Substitutions in a nanobody against an Lrp/AsnC family regulator

The target is an Lrp/AsnC family transcriptional regulator from the TACK group.

Target sequence: MEEKIVAYALLNISVGKEYDVINKLNTIENVAEAHIVYGEYDVVIKIEAPTLKSLEKTVMAIRKIPGVIRSTTLIST

Starting nanobody, numbered sequentially along its chain: QVQLVESGGGLVQPGGSLRLSCAASGFDDDDDFMNWYRQVPGQGLEWVTSISAYGYTEYADSVKGRFTVSRDNPKSTVSLQMNSLKPEDTGVYYCMAESLFGSDDDHWGQGTQVTVSS

Backbone model:
């Protein structure tokens, strides 16, 4: 299906929790990619969701992962 | 400026019910996640439930089947129906709003006391 909502989440992670968070992200529906990065943020995530409600569910799940300090979500046009 | 005001707390006997409300004002046109947390003295805040702008809900295991969160977007209110209350539910209940887009600036209410006791 070509009609997915694409969003990117930028996370800051507690020191020492990066791999635990990545492992958990790989289990979350609609998470297409997750990468540890250098810079202002610690992890960047590509989300592909079929609906806004499904996007909300995915964002909620990400924000509840132990070790996630802060999350910013950007929707792609 | 976003403001959140909780109401509906009080003293209730075990097995009783309370309905909390969270009135929101000053929101712009962005959709938000609305959350309920509770605080037991000497411990961190415990997440209780969340509701999204599009109606997705989640509950902590300790309250599933007893608590129901609902949202009235035209009235900018979120309600928490608490049934079959137990002494363990005693605490200060806070509503919290966070944005779906942009930074996740948290907005917290002042809290409302719930006491479950004979």
């Amino acid at each position: 299906m070509e009609e997915k909502i694409v969003a990117y989440a930028l996370l800051n992670i507690s020191v020492g929790k990066e791999y635990d968070v990545i492992n958990k992200l790989n289990t979350i529906e609609n998470v297409a990619e997750a990468h540890i990065v250098y810079g202002e943020y610690d992890v960047v995530i590509k989300i592909e969701a079929p609906t806004l409600k499904s996007l909300e569910k995915t964002v909620m799940a990400i924000r509840k992962i132990p070790g996630v300090i802060r999350s910013t979500t950007l929707i792609s046009t | 400026q976003v403001q959140l005001v909780e109401s509906g707390g009080g003293l209730v006997q075990p097995g009783g019910s309370l309905r909390l409300s969270c009135a929101a004002s000053g929101f712009d046109d962005d959709d938000d996640f609305m959350n309920w947390y509770r605080q037991v003295p000497g411990q961190g805040l415990e997440w209780v439930t969340s509701i999204s702008a599009y109606g997705y809900t989640e509950y902590a295991d300790s309250v599933k089947g007893r608590f129901t969160v609902s949202r009235d977007n035209p009235k900018s209110t979120v309600s928490l129906q608490m049934n079959s209350l137990k002494p363990e539910d005693t605490g200060v209940y806070y509503c919290m709003a966070e944005s779906l887009f942009g930074s996740d600036d948290d907005h917290w209410g002042q809290g409302t006391q719930v006491t479950v006791s004979s």

Every structure and outcome here is computed, and no affinity measurement backs these predictions.

What does S103->I do in the binder's CDR3? Prediction: the variant underperforms the starting design in silico. The serine only grazes target R70 and T72, yet with isoleucine the complex cannot be placed reliably. A bulky, branched side chain may suit this spot poorly, though such faint contacts leave the cause uncertain.

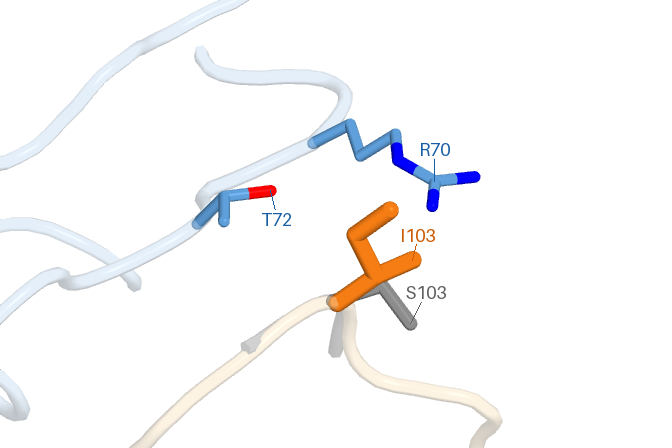
S103->I overlaid on the earlier pose near target R70 and T72, with the old side chain gray, the new one orange and target residues blue. In every panel, a dashed line is a polar contact in that particular model; the text counts only contacts that most of the models share.

How does S52->F + Y56->E fare in CDR2? Prediction: the modelled interface deteriorates, and no dependable pose emerges. Binder S52 hydrogen-bonds to target E56, while binder Y56 lies against target K53, K57 and M60. The pair removes both a hydrogen-bonding hydroxyl and an aromatic surface, and either loss could be responsible.

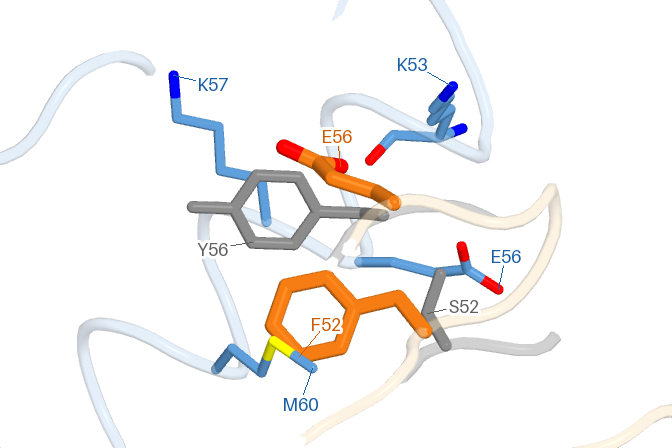
S52->F + Y56->E overlaid on the earlier pose, with target K53, E56, K57 and M60.

What about Y56->L alone? Prediction: it underperforms in silico, leaving the binding mode uncertain. Leucine is hydrophobic but shorter than tyrosine and not flat. The ring probably does a better job of covering target M60 and the hydrocarbon stems of K53 and K57.

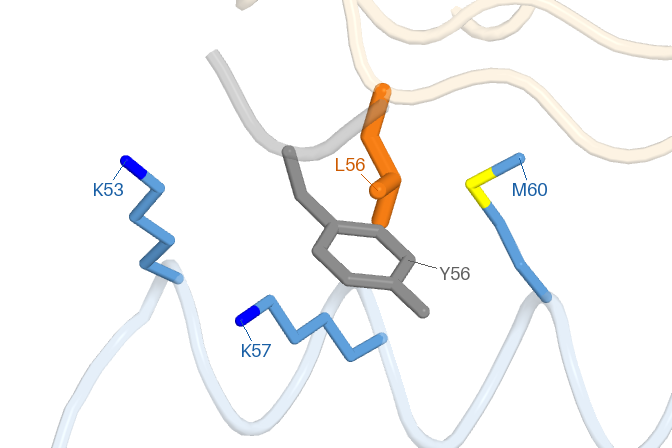
Y56->L beside target K53, K57 and M60.

What follows from F33->Y + D104->E? Prediction: the modelled interface worsens and the pose becomes unreliable. In CDR1, binder F33 rests on target E56, V59, M60 and R63. In CDR3, D104 forms a salt bridge with target R70 and a hydrogen bond to the backbone of S71. One substitution adds a hydroxyl at a largely greasy patch and the other lengthens an acid, but this variant cannot separate their effects.

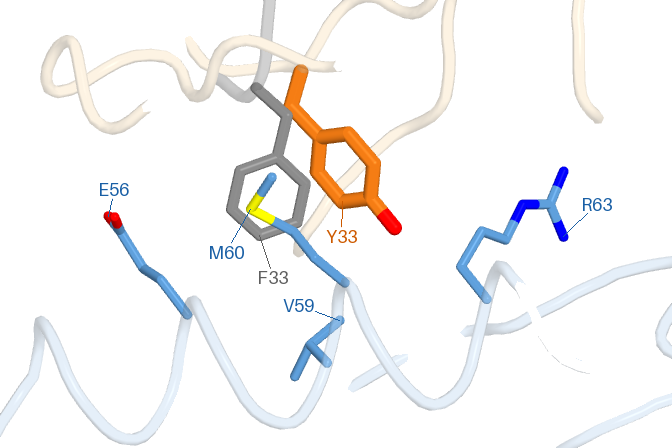
F33->Y beside target E56, V59, M60 and R63.

How does the binder respond to F33->M + Y56->W? Prediction: it underperforms in silico, with no trustworthy docking. Both original rings touch target M60. Flexible methionine and larger tryptophan remain hydrophobic, so shape may matter around this helix, although neither substitution can be singled out.

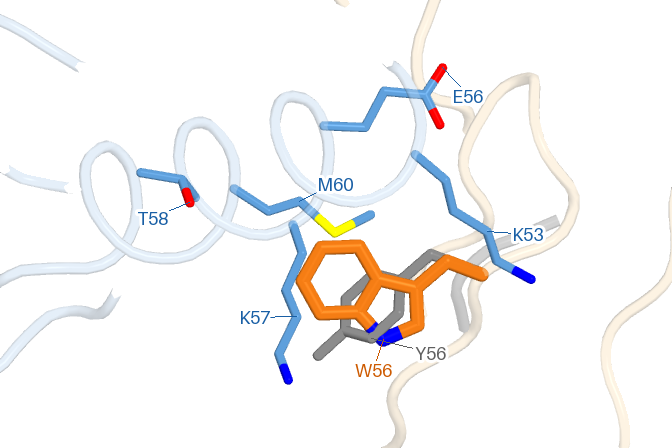
Y56->W overlaid on the earlier pose, with target K53, E56, K57, T58 and M60.

What happens with S52->V + S103->L? Prediction: the modelled interface deteriorates, and the arrangement of the chains is unresolved. Valine cannot make binder S52's hydrogen bond to target E56, and leucine adds bulk near target R70 and T72. Either could contribute, and the starting design remains the running best.

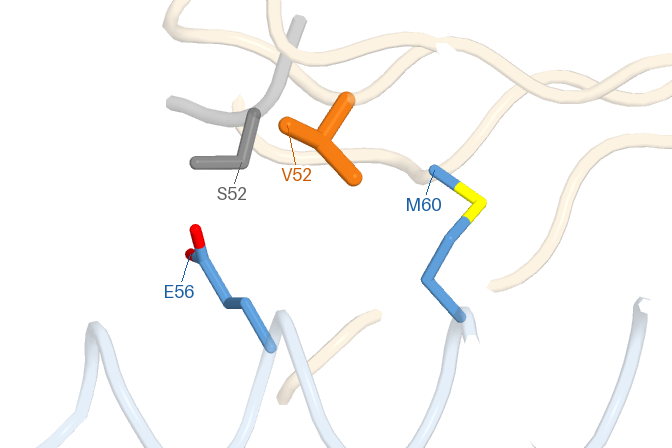
S52->V near target E56 and M60.

What is the effect of Y54->L in CDR2? Prediction: the variant performs about as well as the running best and is not carried forward. Like tyrosine, leucine lies against target L52, K53 and E56 and keeps the backbone hydrogen bond to E56. An aromatic ring appears optional here.

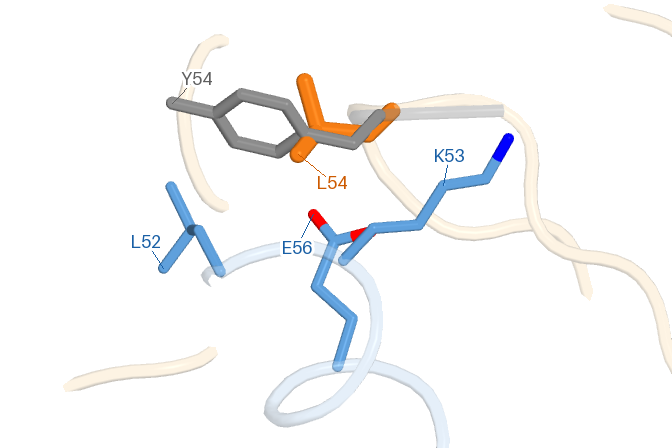
Y54->L beside target L52, K53 and E56.

What does L100->F do in CDR3? Prediction: it outperforms the running best in silico by a wide margin and is carried forward. Leucine touches target V59 and makes a backbone hydrogen bond to R63. Phenylalanine keeps both, reaches L55, E56, T73 and I75, and adds a backbone hydrogen bond to T73. The larger ring seems to fill a mostly hydrophobic pocket between the target's helix and strand.

The neighboring backbone pairing also shifts. Binder F101 replaces G102 as a partner of target T73, while binder S103 pairs with target S71 and settles against R63. The loop thus lies along the target strand much as an added strand would.

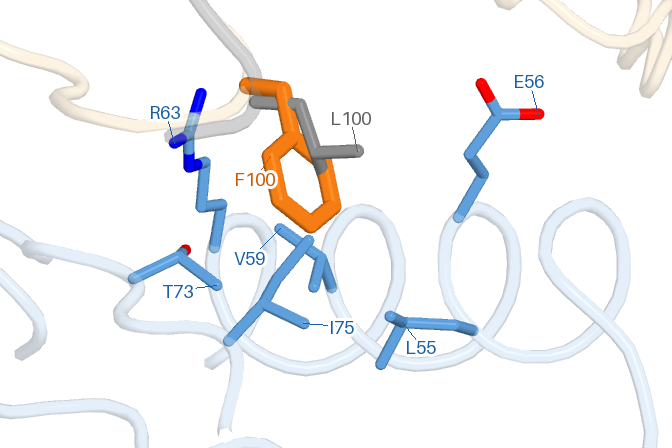
L100->F among target L55, E56, V59, R63, T73 and I75.

How does G55->F + Y56->D fare in CDR2? Prediction: the modelled interface deteriorates sharply, and no credible pose is found. Binder G55 only skims target K53 and E56, but glycine permits loop conformations that phenylalanine may not. Aspartate removes the ring covering target K53, K57 and M60. The blame cannot be divided, but an acid near those lysines does not rescue the pair.

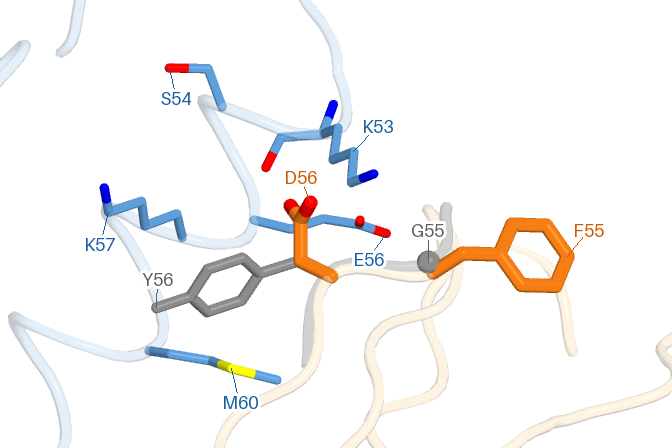
G55->F + Y56->D overlaid on the earlier pose, with target K53, S54, E56, K57 and M60.

What comes of F33->K? Prediction: the variant badly underperforms in silico and has no settled binding mode. The binder's ring sits on target E56, V59 and M60. Lysine could in principle pair with the glutamate, but it probably covers the two hydrophobic residues poorly and brings a charge that is costly to bury.

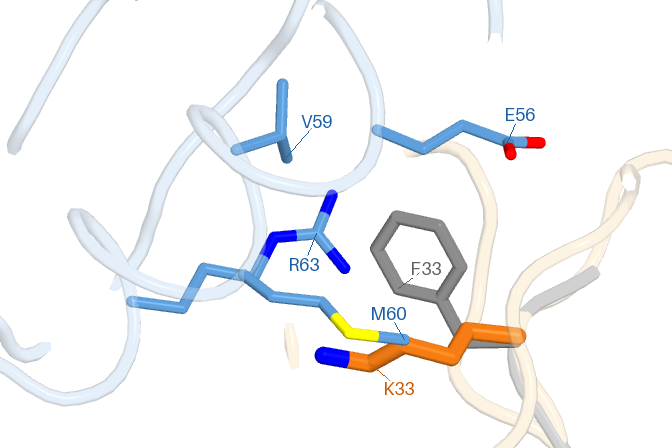
F33->K overlaid on the earlier pose, with target E56, V59, M60 and R63.

What does G102->D change in CDR3? Prediction: the modelled interface improves greatly, and this variant becomes the running best. Glycine merely brushes target R63, S71 and T72, whereas aspartate forms a salt bridge with R70, which binder D104 also engages. Elsewhere, binder E58 gains packing against target M60, and binder E98 against R63. The likeliest explanation is that a nearly idle position now complements an exposed positive charge.

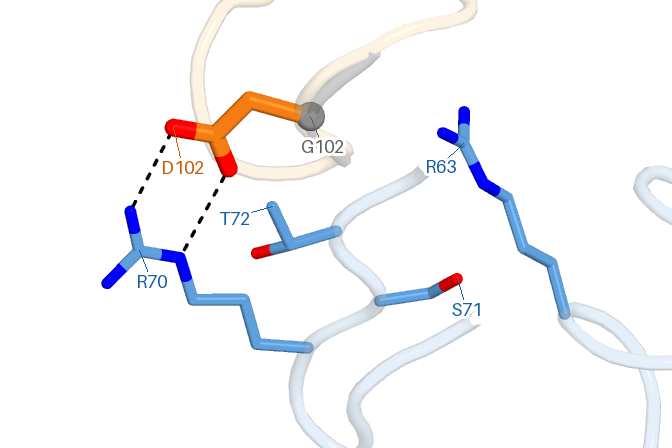
G102->D near target R63, R70, S71 and T72.

What does D104->E do on its own? Prediction: performance in silico is essentially unchanged, and aspartate stays. Both acids lie against target R70 and form a salt bridge with it, so the extra length is tolerated. This hints that F33->Y caused the earlier pair's decline, though that pair was tried in a different background.

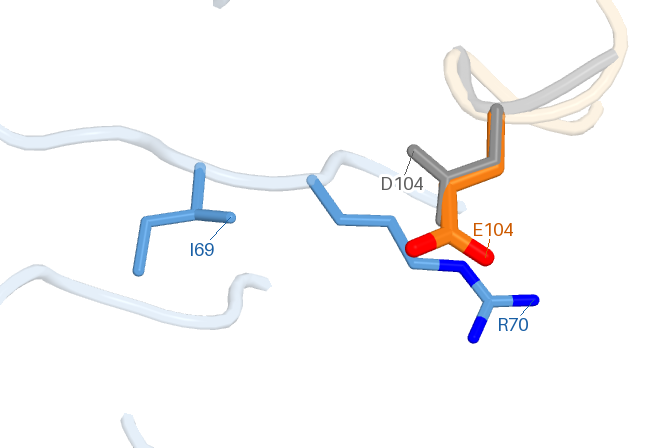
D104->E beside target I69 and R70.

How does F100->Y fare? Prediction: the modelled interface deteriorates severely. Tyrosine keeps the packing against target L55, V59, T73 and I75 and both backbone hydrogen bonds, losing only the contact with E56. That small difference hardly explains so large a drop. Plausibly, the added hydroxyl is crowded or lacks a partner in the hydrophobic pocket.

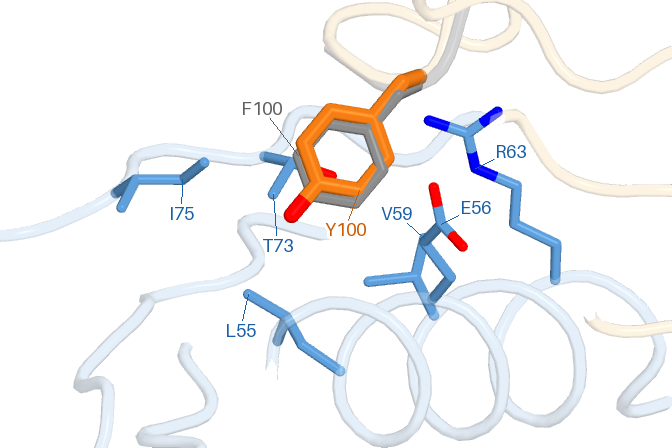
F100->Y among target L55, E56, V59, R63, T73 and I75.

What about F101->Y, one position along? Prediction: the variant is level with the running best in silico and is not kept. The binder's backbone still pairs with target T73, although the ring no longer rests on I75. The backbone bond may matter more here than that side-chain contact.

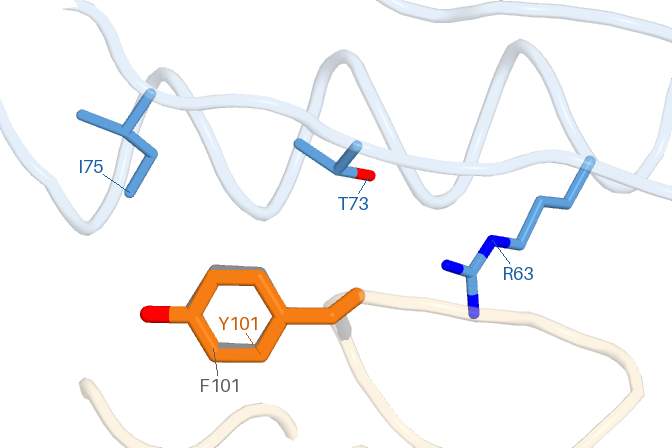
F101->Y near target R63, T73 and I75.

What follows from S50->G in CDR2? Prediction: the modelled interface holds steady, and serine is retained. Serine sits against target M60, which glycine hardly reaches, and binder E98 loses its packing against target R63. Neither contact appears to contribute much.

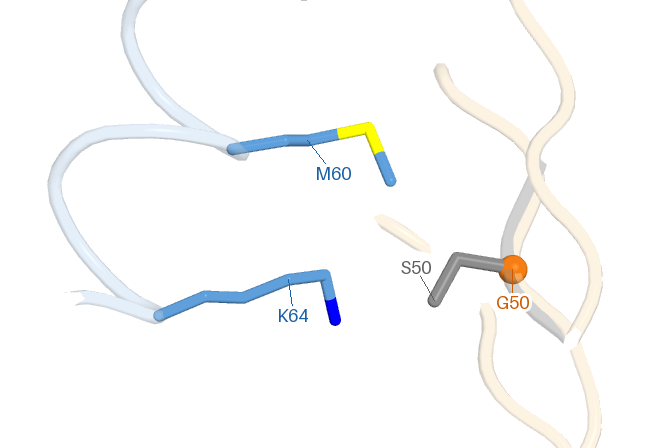
S50->G near target M60 and K64.

How does the binder take S103->N? Prediction: it underperforms the running best in silico. Asparagine preserves serine's contact with target R63 and its hydrogen bonds to the S71 backbone, and binder D102 gains a hydrogen bond to target T72. However, binder D104 loses its salt bridge with target R70, and binder E98 its packing against R63. Together with the isoleucine and leucine variants, this suggests that larger side chains here disturb the loop's fit.

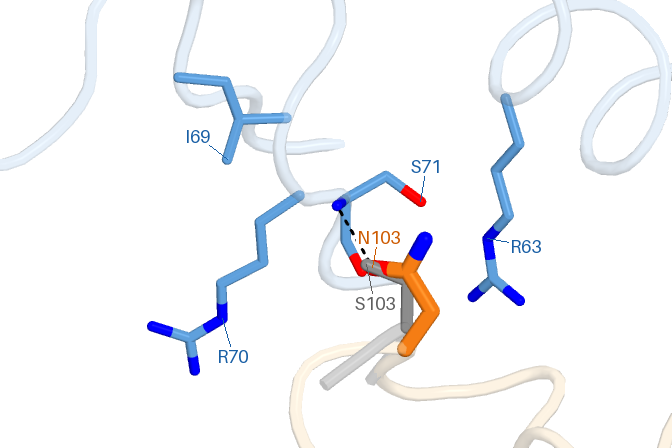
S103->N beside target R63, I69, R70 and S71.

What is the result of D30->S + D106->K, in CDR1 and CDR3? Prediction: the variant outperforms the running best in silico, and both substitutions are carried forward. Neither position touches the target consistently, before or after, and packing is lost between binder W47 and target K64 and between binder E98 and target R63. The contacts therefore do not explain the gain. Reduced repulsion within the binder's acidic loops is one possibility, and neither substitution can be credited alone.

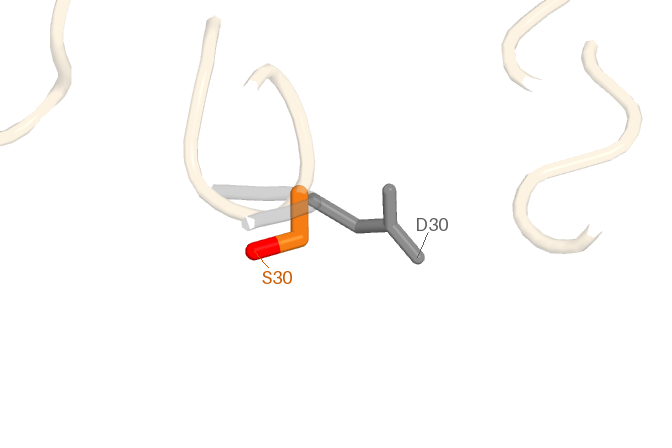
D30->S, with no target residue close enough to be drawn.

What does Y54->F do? Prediction: the modelled interface is much the same, so tyrosine stays. Phenylalanine keeps the contacts with target L52, K53 and E56, including the backbone hydrogen bond. As with leucine, the hydroxyl seems dispensable.

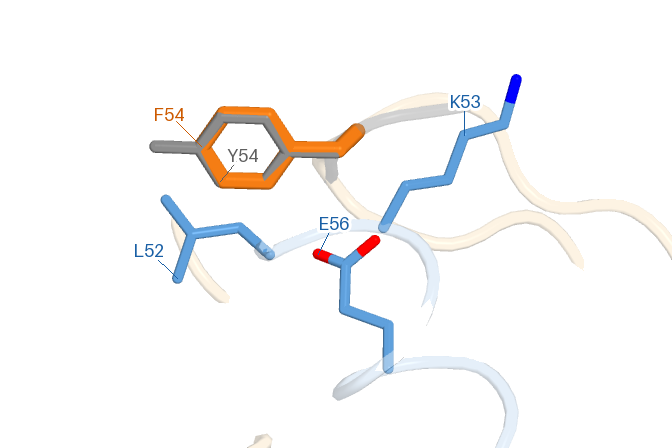
Y54->F beside target L52, K53 and E56.

How does F101->Y fare in the background containing D30->S + D106->K? Prediction: it again matches the running best in silico and is not adopted. The backbone pairing with target T73 survives while the contact with I75 disappears, supporting the earlier reading.

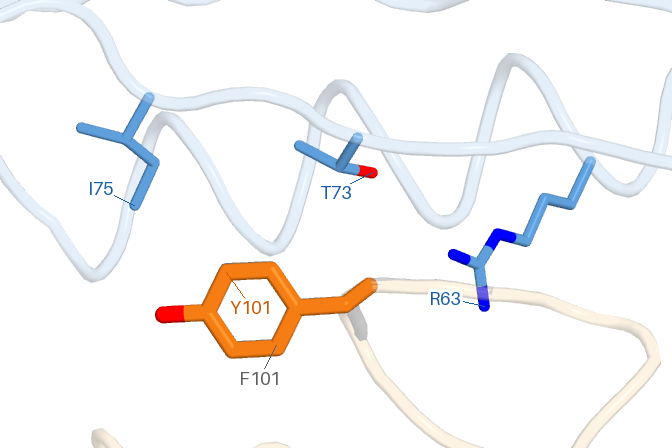
F101->Y with target R63, T73 and I75.

The overall best design carries D30->S + L100->F + G102->D + D106->K. It far outperforms the starting design in silico, and its interface is predicted with confidence.

Final sequence: QVQLVESGGGLVQPGGSLRLSCAASGFDDSDDFMNWYRQVPGQGLEWVTSISAYGYTEYADSVKGRFTVSRDNPKSTVSLQMNSLKPEDTGVYYCMAESFFDSDDKHWGQGTQVTVSS

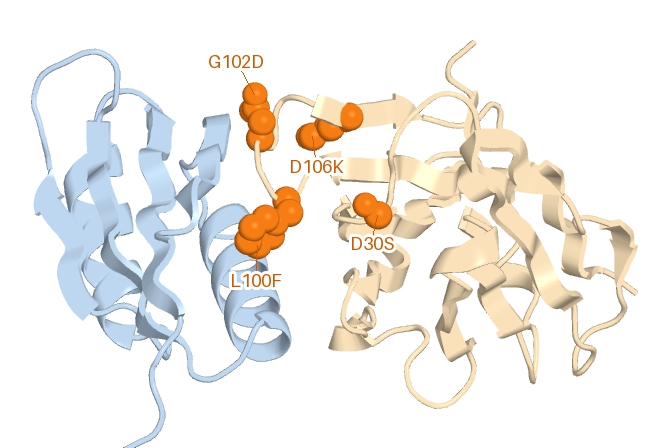
The final complex, with the target pale blue, the binder pale orange and the side chains that differ from the start as orange spheres.

Against this target, the predictions favor aromatic cover for the helix and a CDR3 that pairs with the neighboring strand. Binder position 100 wants phenylalanine in the pocket lined by target L55, V59, T73 and I75, where leucine reaches less and tyrosine does far worse. Binder F33 and Y56 are best kept around target M60, since every variant replacing either does worse. S52 is worth keeping for its hydrogen bond to target E56, although it is only ever changed in pairs.

Along the strand, the predictions favor backbone pairing from binder positions 101 and 103 to target T73 and S71, a small serine at 103, and acids at 102 and 104 facing target R70. Binder E58 and E98 add modelled salt bridges to target K64 and R63, though neither is varied. Binder positions 50, 54 and 101 tolerate the replacements tried, and the serine and lysine at 30 and 106 are favored as a pair for reasons that remain unclear. The changes to avoid are a hydroxyl on the ring at 100, a lysine at 33, loss of the tyrosine at 56 and extra bulk at 103.